Mutating a minibinder against a leucine-rich repeat protein

The target was a leucine-rich repeat domain superfamily protein from Hexamita inflata.

Target sequence: MKSNLPSQEQKNISDITNQSGAPETLYNLSEYDKSMIEKYQNQIKDGKLTIYDSLDLKSLDFIRLLNLNKLVLKQCQQIIPKLESSTIKKLEVTDCKIYSVKDFQLKNLEVLDIWNNSEYLKSNTLVWEILQFQKLKKLLLYYWKYDLSSLSQMTRLTKLGLIKCNLHSTEALRPLINLEELCLNCNEEIDILTLQYLSNLTYLSSIQCNLVKQILGCSQTIVETERIIYI

Starting minibinder: GGPDIIVDDDVAIFRWTRGDLRALGLTVDEAFERSLREALRLNGLSSIDDYDEPAPQRWPDDDDDDDTLIHFYFRPREELRR

Computed backbone of the complex, before any changes:
């Protein structure tokens, strides 16, 4: 019943504790957390860590001790119910078993990027949960299948990407007066007339939007050349 | 490392970061050609001419750091869709 011996754990971690004065935190870690820190500590580059498809990933509690700037989670096959970091500013999630972000305590999060995760994250829960991130300025959603009307409450956003989201109207975006950059690529039959009220836009992309291409005359009325980078 | 890929019956979307390109030693043009080759394979098509206006798209992030996103979109021409 017991397979984890604490005495050897203390030897393996002593060199880490001599560095910055956080020895008690490392000292009280589970064997799992110690092994994850040892595994991933040398994979961090410029404050960024990418975790791929780990079948042995039981918990992300160790992340709070790594002082990351950015975390990328790709195809993590275990359920990830919570995450905590006082340093992470950017989170990217691709095909991970994350059913909710309500227990993601990321007080400094500025960028959230969700790639093809609609199977796990349900629309009505996600949008309300994202409002907790009071510093969030950039949101990217790819292949989002659910209602987006609550986006209207995310008025601090300066950058928004809704790629292949089955978006038919930009009406929910009307309150987002701080938007500077908007990508609506791959949304068919979208009406973009309300974008004329977003006076801070300097970049709009609507590549592969059939009806939007037919409304490109709106680009002459919505954006001067310096405000449209390309379509 | 490599691109994130989604393909459905309407469009193939490839997403790279500048950091991915740097780690693999790829230029944007080389990443485009790799993405095109894979898109053709996944769609069962034979030529770039089978797609509507495929073009790279860079999201204008705050700087040229490794997090800058580079997208390639490949939509089969209308007569080839469904």
């Amino acid at each position: 019943m017991k397979s984890n011996l604490p005495s050897q754990e203390q030897k393996n971690i002593s060199d880490i504790t001599n560095q910055s004065g956080a020895p008690e935190t490392l000292y009280n870690l589970s064997e799992y957390d110690k092994s994850m820190i040892e595994k991933y500590q040398n994979q961090i580059k410029d404050g960024k860590l990418t975790i791929y498809d780990s079948l042995d990933l039981k918990s992300l509690d160790f992340i709070r001790l790594l002082n990351l700037n950015k975390l990328v989670l790709k195809q993590c096959q275990q359920i990830i119910p919570k995450l905590e970091s006082s340093t992470i500013k950017k989170l990217e999630v691709t095909d991970c078993k994350i059913y909710s972000v309500k227990d993601f305590q990321l007080k400094n999060l500025e960028v959230l990027d969700i790639w093809n995760n609609s199977e796990y994250l349900k629309s009505n829960t996600l949008v309300w949960e994202i409002l907790q991130f009071q510093k969030l300025k950039k949101l990217l959603l790819y292949y989002w299948k659910y209602d987006l009307s609550s986006l209207s409450q995310m008025t601090r956003l300066t950058k928004l990407g809704l790629i292949k989201c089955n978006l038919h109207s930009t009406e929910a975006l009307r309150p987002l007066i701080n938007l500077e950059e908007l990508c609506l690529n791959c949304n068919e039959e979208i009406d973009i007339l309300t974008l004329q009220y977003l006076s801070n836009l300097t970049y709009l992309s609507s590549i592969q939007c059939n009806l939007v291409k037919q409304i490109l005359g709106c680009s002459q009325t919505i954006v001067e050349t310096e405000r449209i980078i390309y379509i | 490392g490599g691109p994130d890929i989604i393909v459905d019956d309407d469009v193939a979307i490839f997403r790279w970061t500048r950091g991915d390109l740097r780690a693999l030693g790829l230029t944007v043009d080389e990443a485009f050609e790799r993405s095109l080759r894979e898109a053709l394979r996944l769609n069962g098509l034979s030529s770039i001419d089978d797609y509507d206006e495929p073009a790279p798209q860079r999201w204008p992030d705050d700087d040229d750091d490794d997090d800058t996103l580079i997208h390639f979109y490949f939509r089969p021409r209308e007569e080839l869709r469904r």

Every structure and binding effect described here is a model's estimate, and none was measured.

Round 1 changed glutamine 57 to histidine, which was predicted to be tolerated, with no real gain. On the binder's third strand, Gln57 hydrogen-bonded to the target's Tyr203 and lay against its Ile207. Histidine, also able to hydrogen-bond, kept these contacts and reached the target's Ser205 too. The starting design remained the template, the best design so far.

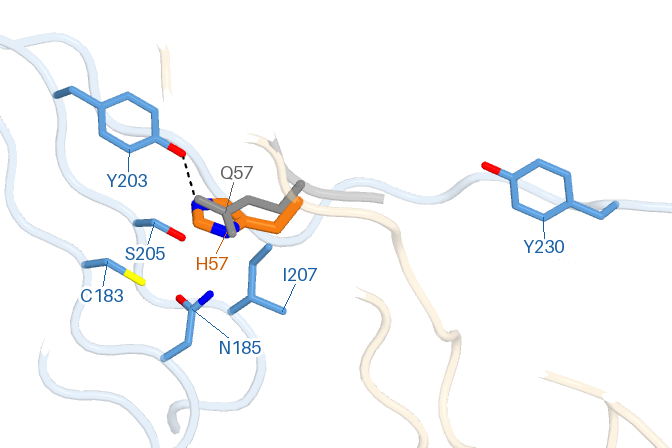
Glutamine 57 to histidine near the target's Tyr203, Ser205 and Ile207, with the old side chain gray, the new one orange and target residues blue. In every panel, a dashed line is a polar contact in that particular model; the text goes by what most predictions agree on, which may be fewer bonds.

Round 2 changed valine 28 to isoleucine and scored about level with the template. This position lay in the binder's second helix, where neither side chain made lasting contact with the target, so the extra carbon presumably had little to offer. Valine was retained.

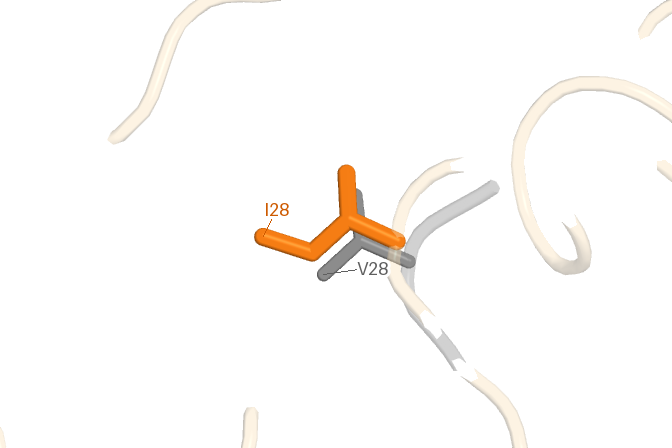
Valine 28 to isoleucine, with no target residue near enough to draw.

Round 3 combined aspartate 67 to glutamate with tyrosine 73 to arginine, and computed binding fell sharply. The binder's loop residue Asp67 had formed salt bridges with the target's Lys70 and Lys90. Tyr73, on the binder's fourth strand, had hydrogen-bonded to the target's Asn185 and rested against it and Cys186. The variant docked differently, and neither new residue held a steady contact. Either mutation could have been responsible, and both were dropped.

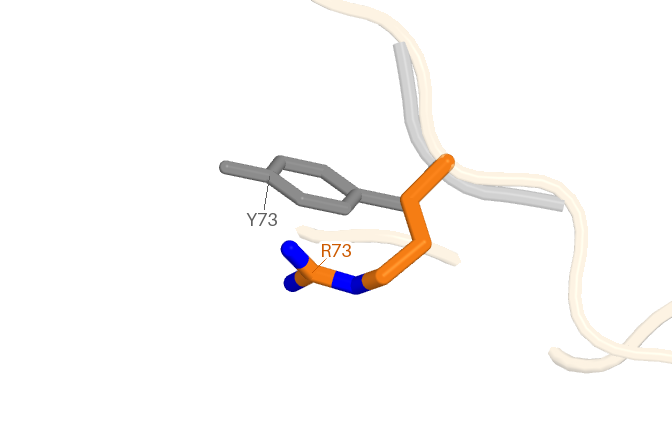
Tyrosine 73 to arginine, with the old binder laid onto the new pose and no target residue near enough to draw.

In round 4, isoleucine 6 to valine left computed binding essentially unchanged. Ile6, on the binder's first strand, lay against the target's Trp115, Asn116 and Tyr143. Valine still met both aromatic rings and touched Asn117 in place of Asn116, suggesting that a smaller branched side chain could cover this patch. The template kept isoleucine.

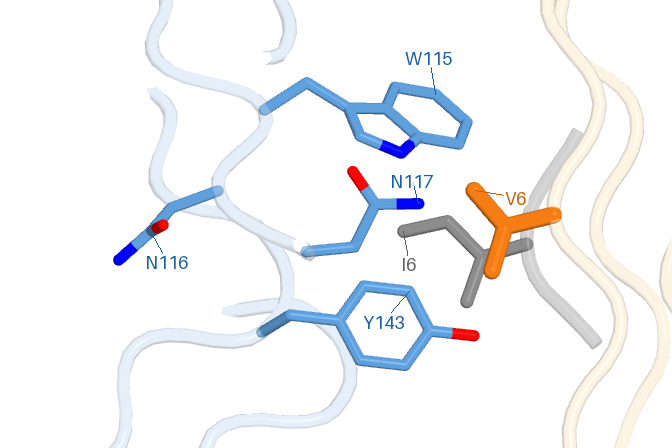
Isoleucine 6 to valine beside the target's Trp115, Asn116, Asn117 and Tyr143.

Round 5 paired valine 11 to isoleucine with asparagine 43 to histidine, and the result was predicted to be advantageous. On the binder's second strand, Val11 nestled against the target's Lys164 and Cys186, and the longer isoleucine extended this to Gln208. Position 43, in the second helix, had no stable target contact before or after. The added packing was a plausible explanation, but neither mutation was tested alone. Both entered the template.

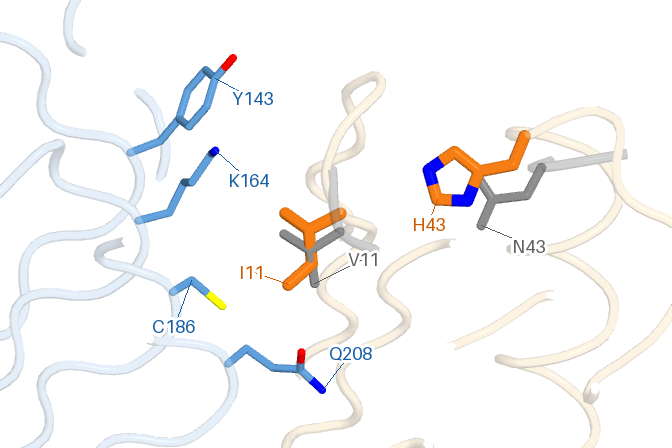
Valine 11 to isoleucine and asparagine 43 to histidine, with the target's Tyr143, Lys164, Cys186 and Gln208.

Round 6 changed aspartate 10 to glutamate and arginine 15 to glutamine, making the design far less likely to bind, by the model. Arg15, on the binder's second strand, had formed salt bridges with the target's Glu92 and Asp113, leaned on Trp115 and Tyr142, and hydrogen-bonded to that tyrosine. Neutral glutamine could not supply its charge. The binder's loop residue Asp10 sat near the target's Glu188, a like-charge pairing that glutamate would not relieve. The model could not place the variant reliably, and it was discarded.

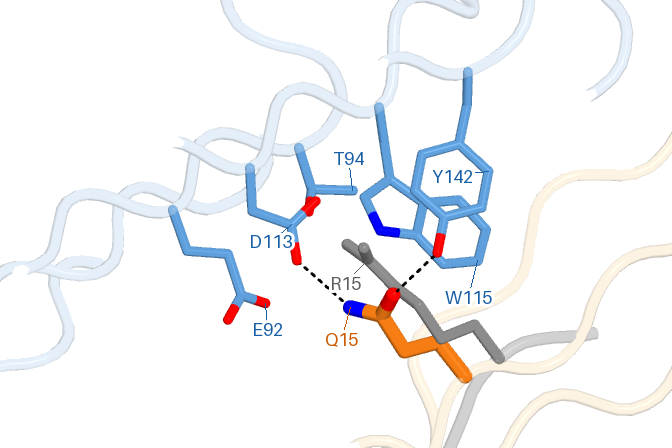
Arginine 15 to glutamine, with the target's Glu92, Asp113, Trp115 and Tyr142.

Round 7 brought isoleucine 5 to lysine together with aspartate 67 to asparagine, and ranked lower than the template. Position 5, on the binder's first strand, only grazed the target's Trp115 either way. Asn67 still touched the target's Lys70 and hydrogen-bonded to it, but the salt bridges to Lys70 and Lys90 were gone. Losing an acid among lysines probably hurt, though Lys5 may have contributed. Neither mutation was kept.

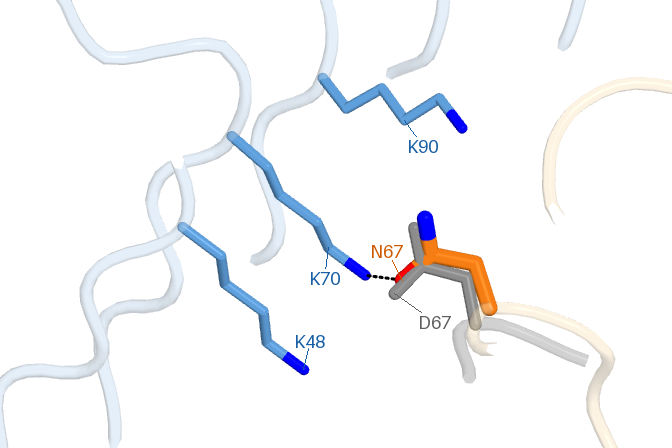
Aspartate 67 to asparagine near the target's Lys48, Lys70 and Lys90.

Histidine 71 to tyrosine, in round 8, was predicted to be damaging. His71, on the binder's fourth strand, lay against the target's Tyr142 and hydrogen-bonded to it. Tyrosine did the same, and the binder's Ile6 now touched Tyr142 as well, so the contacts did not account for the decline. Histidine stayed.

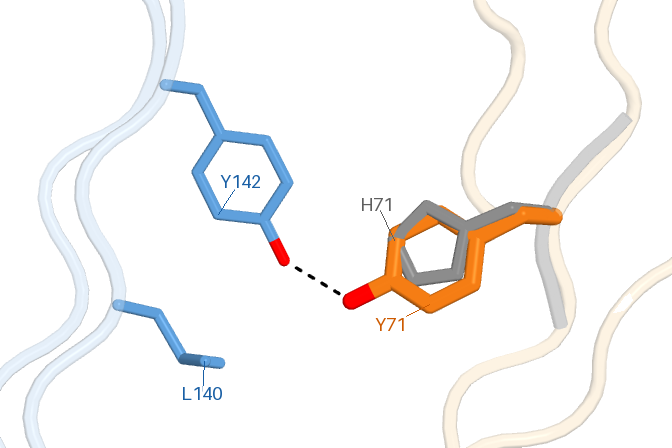
Histidine 71 to tyrosine beside the target's Leu140 and Tyr142.

Round 9 changed histidine 71 to phenylalanine, which ranked alongside the template. The ring still rested on the target's Tyr142 but could not hydrogen-bond to it, suggesting that the bond was dispensable. Tyrosine differs from phenylalanine only by a hydroxyl, so that group may have been what fitted poorly in round 8. The template was unchanged.

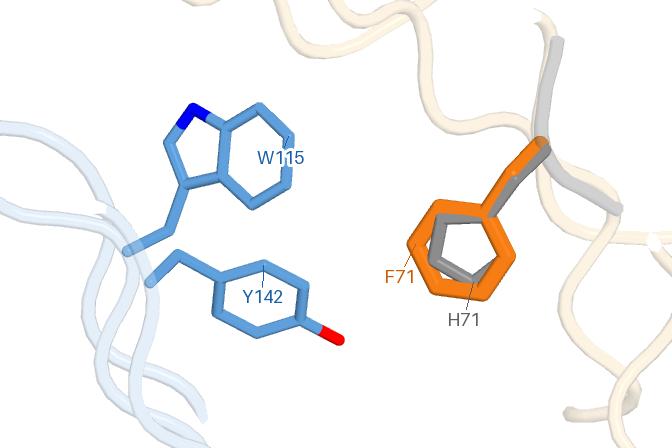
Histidine 71 to phenylalanine beside the target's Trp115 and Tyr142.

Round 10 joined aspartate 4 to tyrosine with arginine 15 to methionine, and scored far below the template. Asp4, on the binder's first strand, had formed a salt bridge with the target's Lys74 and touched Trp115, although it also sat near the negatively charged Glu92. Methionine offered a long, flexible chain like arginine's, but no charge. No dependable docking emerged, perhaps because neighboring charge pairs were removed together. The pair was rejected.

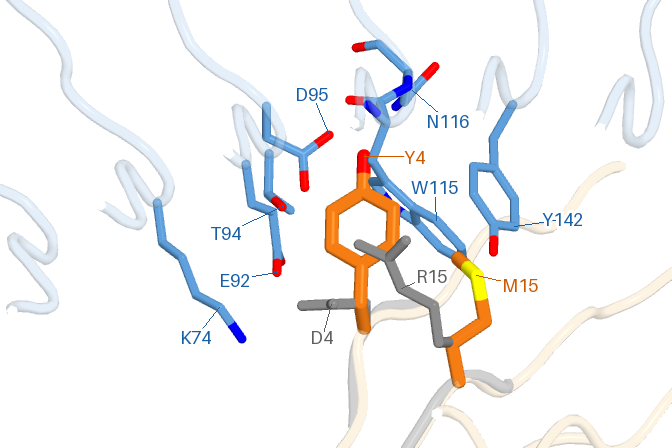
Arginine 15 to methionine and aspartate 4 to tyrosine, laid onto the earlier pose, with the target's Lys74, Glu92, Trp115 and Tyr142.

In round 11, arginine 15 to tryptophan and arginine 58 to leucine sent computed binding steeply down. Arg58, on the binder's third strand, had only brushed the target's Tyr203, whereas Arg15 was deeply engaged. Tryptophan could in principle stack on the target's aromatic rings, but it could not form salt bridges with Glu92 and Asp113. The model again found no convincing placement. Position 15 was the likelier cause, and both mutations were set aside.

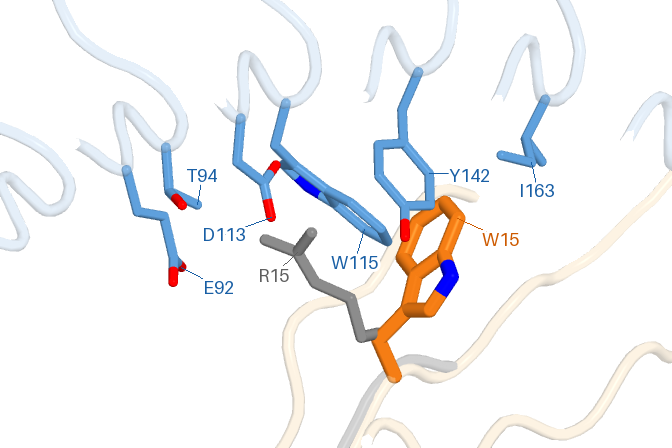
Arginine 15 to tryptophan, laid onto the earlier pose, with the target's Glu92, Asp113, Trp115 and Tyr142.

Round 12 changed arginine 58 to isoleucine, and computed binding went up. Like arginine, isoleucine scarcely met the target's Tyr203, and the differences appeared nearby. The binder's Trp59 gained packing against the target's Glu181 and Tyr203, while its Pro60 lost touch with Tyr203 and its Asp61 gained a salt bridge to the target's Lys90. The benefit may therefore have been indirect, through how the strand presented Trp59. Ile58 joined the template.

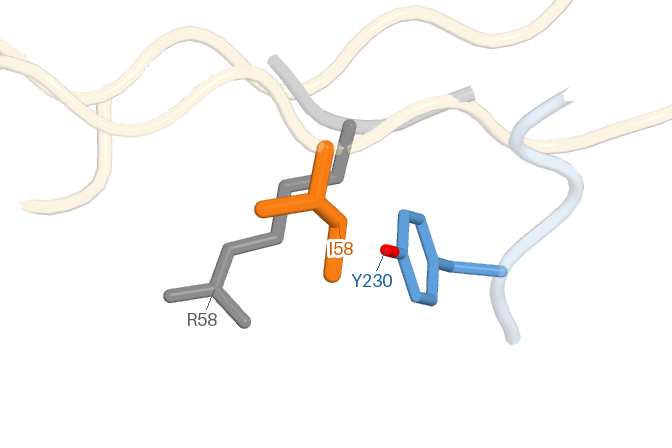
Arginine 58 to isoleucine, with the target's Tyr230.

Isoleucine 5 to threonine, in round 13, was predicted to be tolerated without improving anything. Both side chains only skimmed the target's Trp115. Threonine is polar but shares isoleucine's branching next to the backbone, a shape that suits strands and may have made the exchange harmless. It was not adopted.

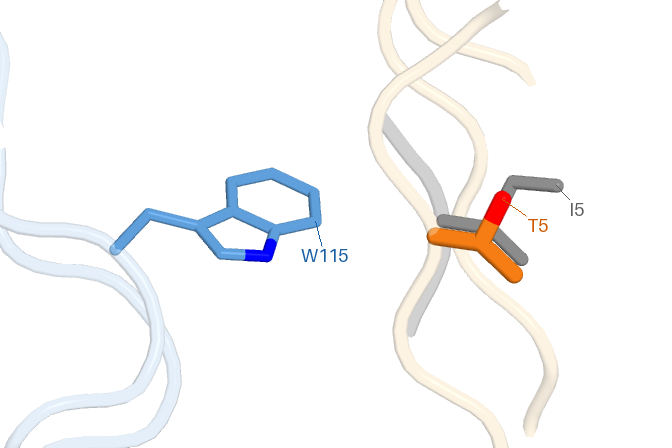
Isoleucine 5 to threonine near the target's Trp115.

Round 14 combined proline 56 to isoleucine with isoleucine 58 to glutamate, and scored about the same as the template. On the binder's third strand, position 56 traded a glancing contact with the target's Ile207 for one with Ile229. Glu58 made a backbone hydrogen bond to the target's Tyr203. Position 58 thus did not seem to require a hydrophobic residue, at least alongside Ile56, though the mutations could have offset each other. Neither was carried forward.

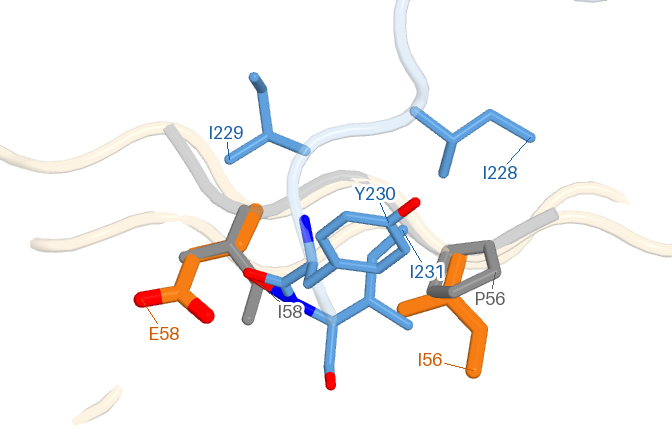
Proline 56 to isoleucine and isoleucine 58 to glutamate, with the target's Ile228, Ile229, Tyr230 and Ile231.

With isoleucine 58 to leucine, round 15 ranked lower. Leucine made the same marginal contact with the target's Tyr203, but the binder's Trp59 no longer pressed against that ring, and its Asp64 and Asp67 lost salt bridges to the target's Lys48. Since leucine and isoleucine are isomers, shape rather than hydrophobicity probably made the difference. Ile58 was retained.

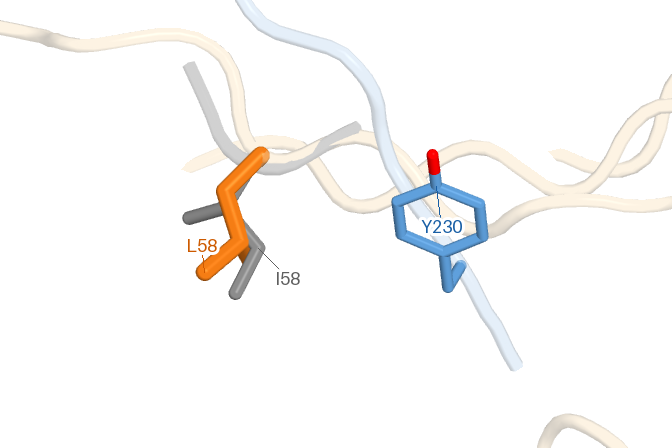
Isoleucine 58 to leucine, with the target's Tyr230.

Round 16 changed aspartate 4 to tyrosine and glutamine 57 to tryptophan, leaving the design less likely to bind, by the model. Tyr4 spread over the target's Thr94, Asp95 and Trp115 and hydrogen-bonded to Asp95, but gave up the salt bridge to Lys74. Trp57 added packing on the target's Cys183 and Ser205, kept the hydrogen bond to Tyr203, and swapped the one Gln57 now made to Asn185 for one to Ser205. The broader contact apparently did not repay what was lost, and both mutations were dropped.

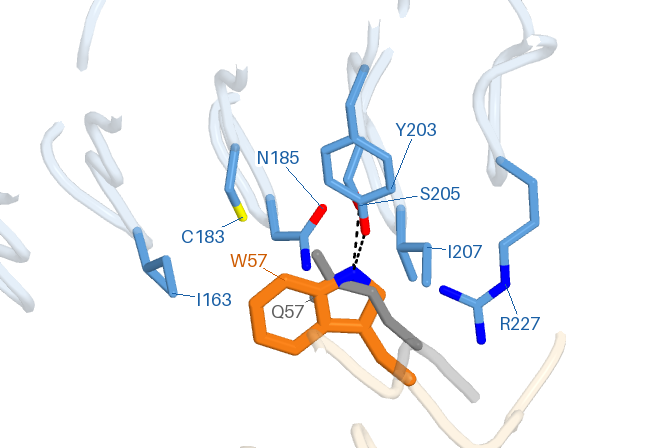
Glutamine 57 to tryptophan among the target's Cys183, Asn185, Tyr203, Ser205 and Ile207.

Round 17 paired isoleucine 5 to asparagine with isoleucine 58 to alanine, and was predicted to be severely damaging. Both positions stayed at the fringe of the interface, by the target's Trp115 and Tyr203 respectively. The binder's Tyr73 lost contact with the target's Ile207, and its Gln57 gained a hydrogen bond to Ser205, shifts that hardly explained so large a fall. Asparagine and alanine favor strands less than isoleucine does, so the binder's own sheet may have suffered. The template stood.

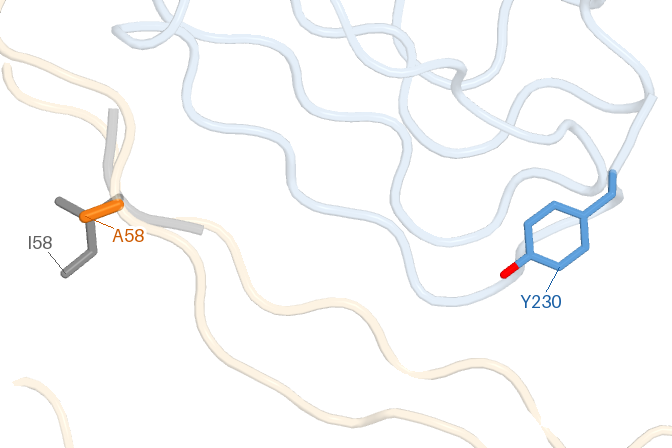
Isoleucine 58 to alanine, with the target's Tyr230.

Round 18 changed arginine 15 to methionine and proline 56 to alanine, and scored below the template. Met15 touched only the target's Tyr142, losing the salt bridges to Glu92 and Asp113, the contact with Trp115 and the hydrogen bond to Tyr142. Ala56, whose backbone can donate a hydrogen bond as proline's cannot, bonded to the backbone of the target's Ile228 and lay against Tyr230. The binder's Asp29 and Phe32 also reached Tyr230. These gains may have cushioned the loss of arginine, but the variant was not kept.

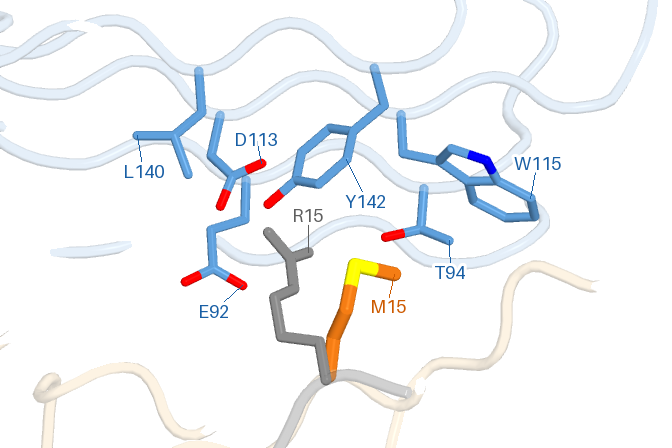
Arginine 15 to methionine, with the target's Glu92, Asp113, Trp115 and Tyr142.

The best design overall was the template from round 12, carrying valine 11 to isoleucine, asparagine 43 to histidine and arginine 58 to isoleucine. It ranked far above the starting design, with a confidently predicted interface.

Final minibinder: GGPDIIVDDDIAIFRWTRGDLRALGLTVDEAFERSLREALRLHGLSSIDDYDEPAPQIWPDDDDDDDTLIHFYFRPREELRR

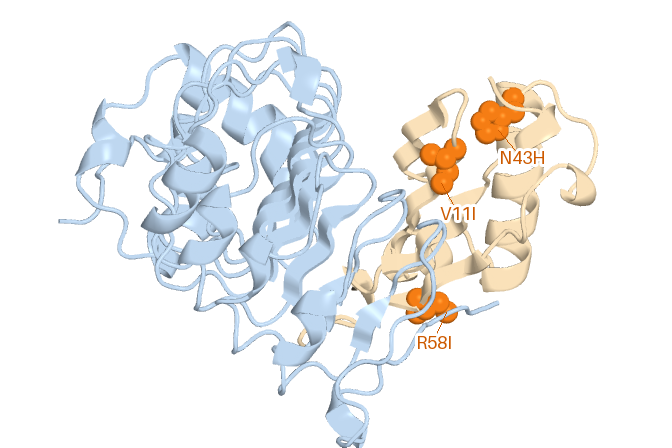
The whole final complex, with the target pale blue, the binder pale orange and the side chains that differ from the start as orange spheres.

The predictions favored a binder that matched the target's charges and covered its exposed rings. Arginine at binder position 15 suited the target's Glu92 and Asp113 beside Trp115 and Tyr142. Every variant lacking it ranked lower, although each carried another mutation. With the same caveat, aspartate was preferred at position 4, facing the target's Lys74, and at 67, in an acidic loop facing Lys48, Lys70 and Lys90.

Packing came from the binder's Trp59, never mutated, on the target's Leu140, Cys183 and Tyr203, and from its Tyr73 on Asn185 and Cys186. The model accepted isoleucine or valine at binder position 6, hydrogen-bonding glutamine or histidine at 57, and histidine or phenylalanine at 71. It favored Ile11, tested together with His43, and preferred isoleucine to arginine or leucine at 58 despite little direct contact. The predictions argued against tyrosine at 71, against trading salt bridges for bulk, and against assuming that strand residues at the edge of the interface could be changed freely.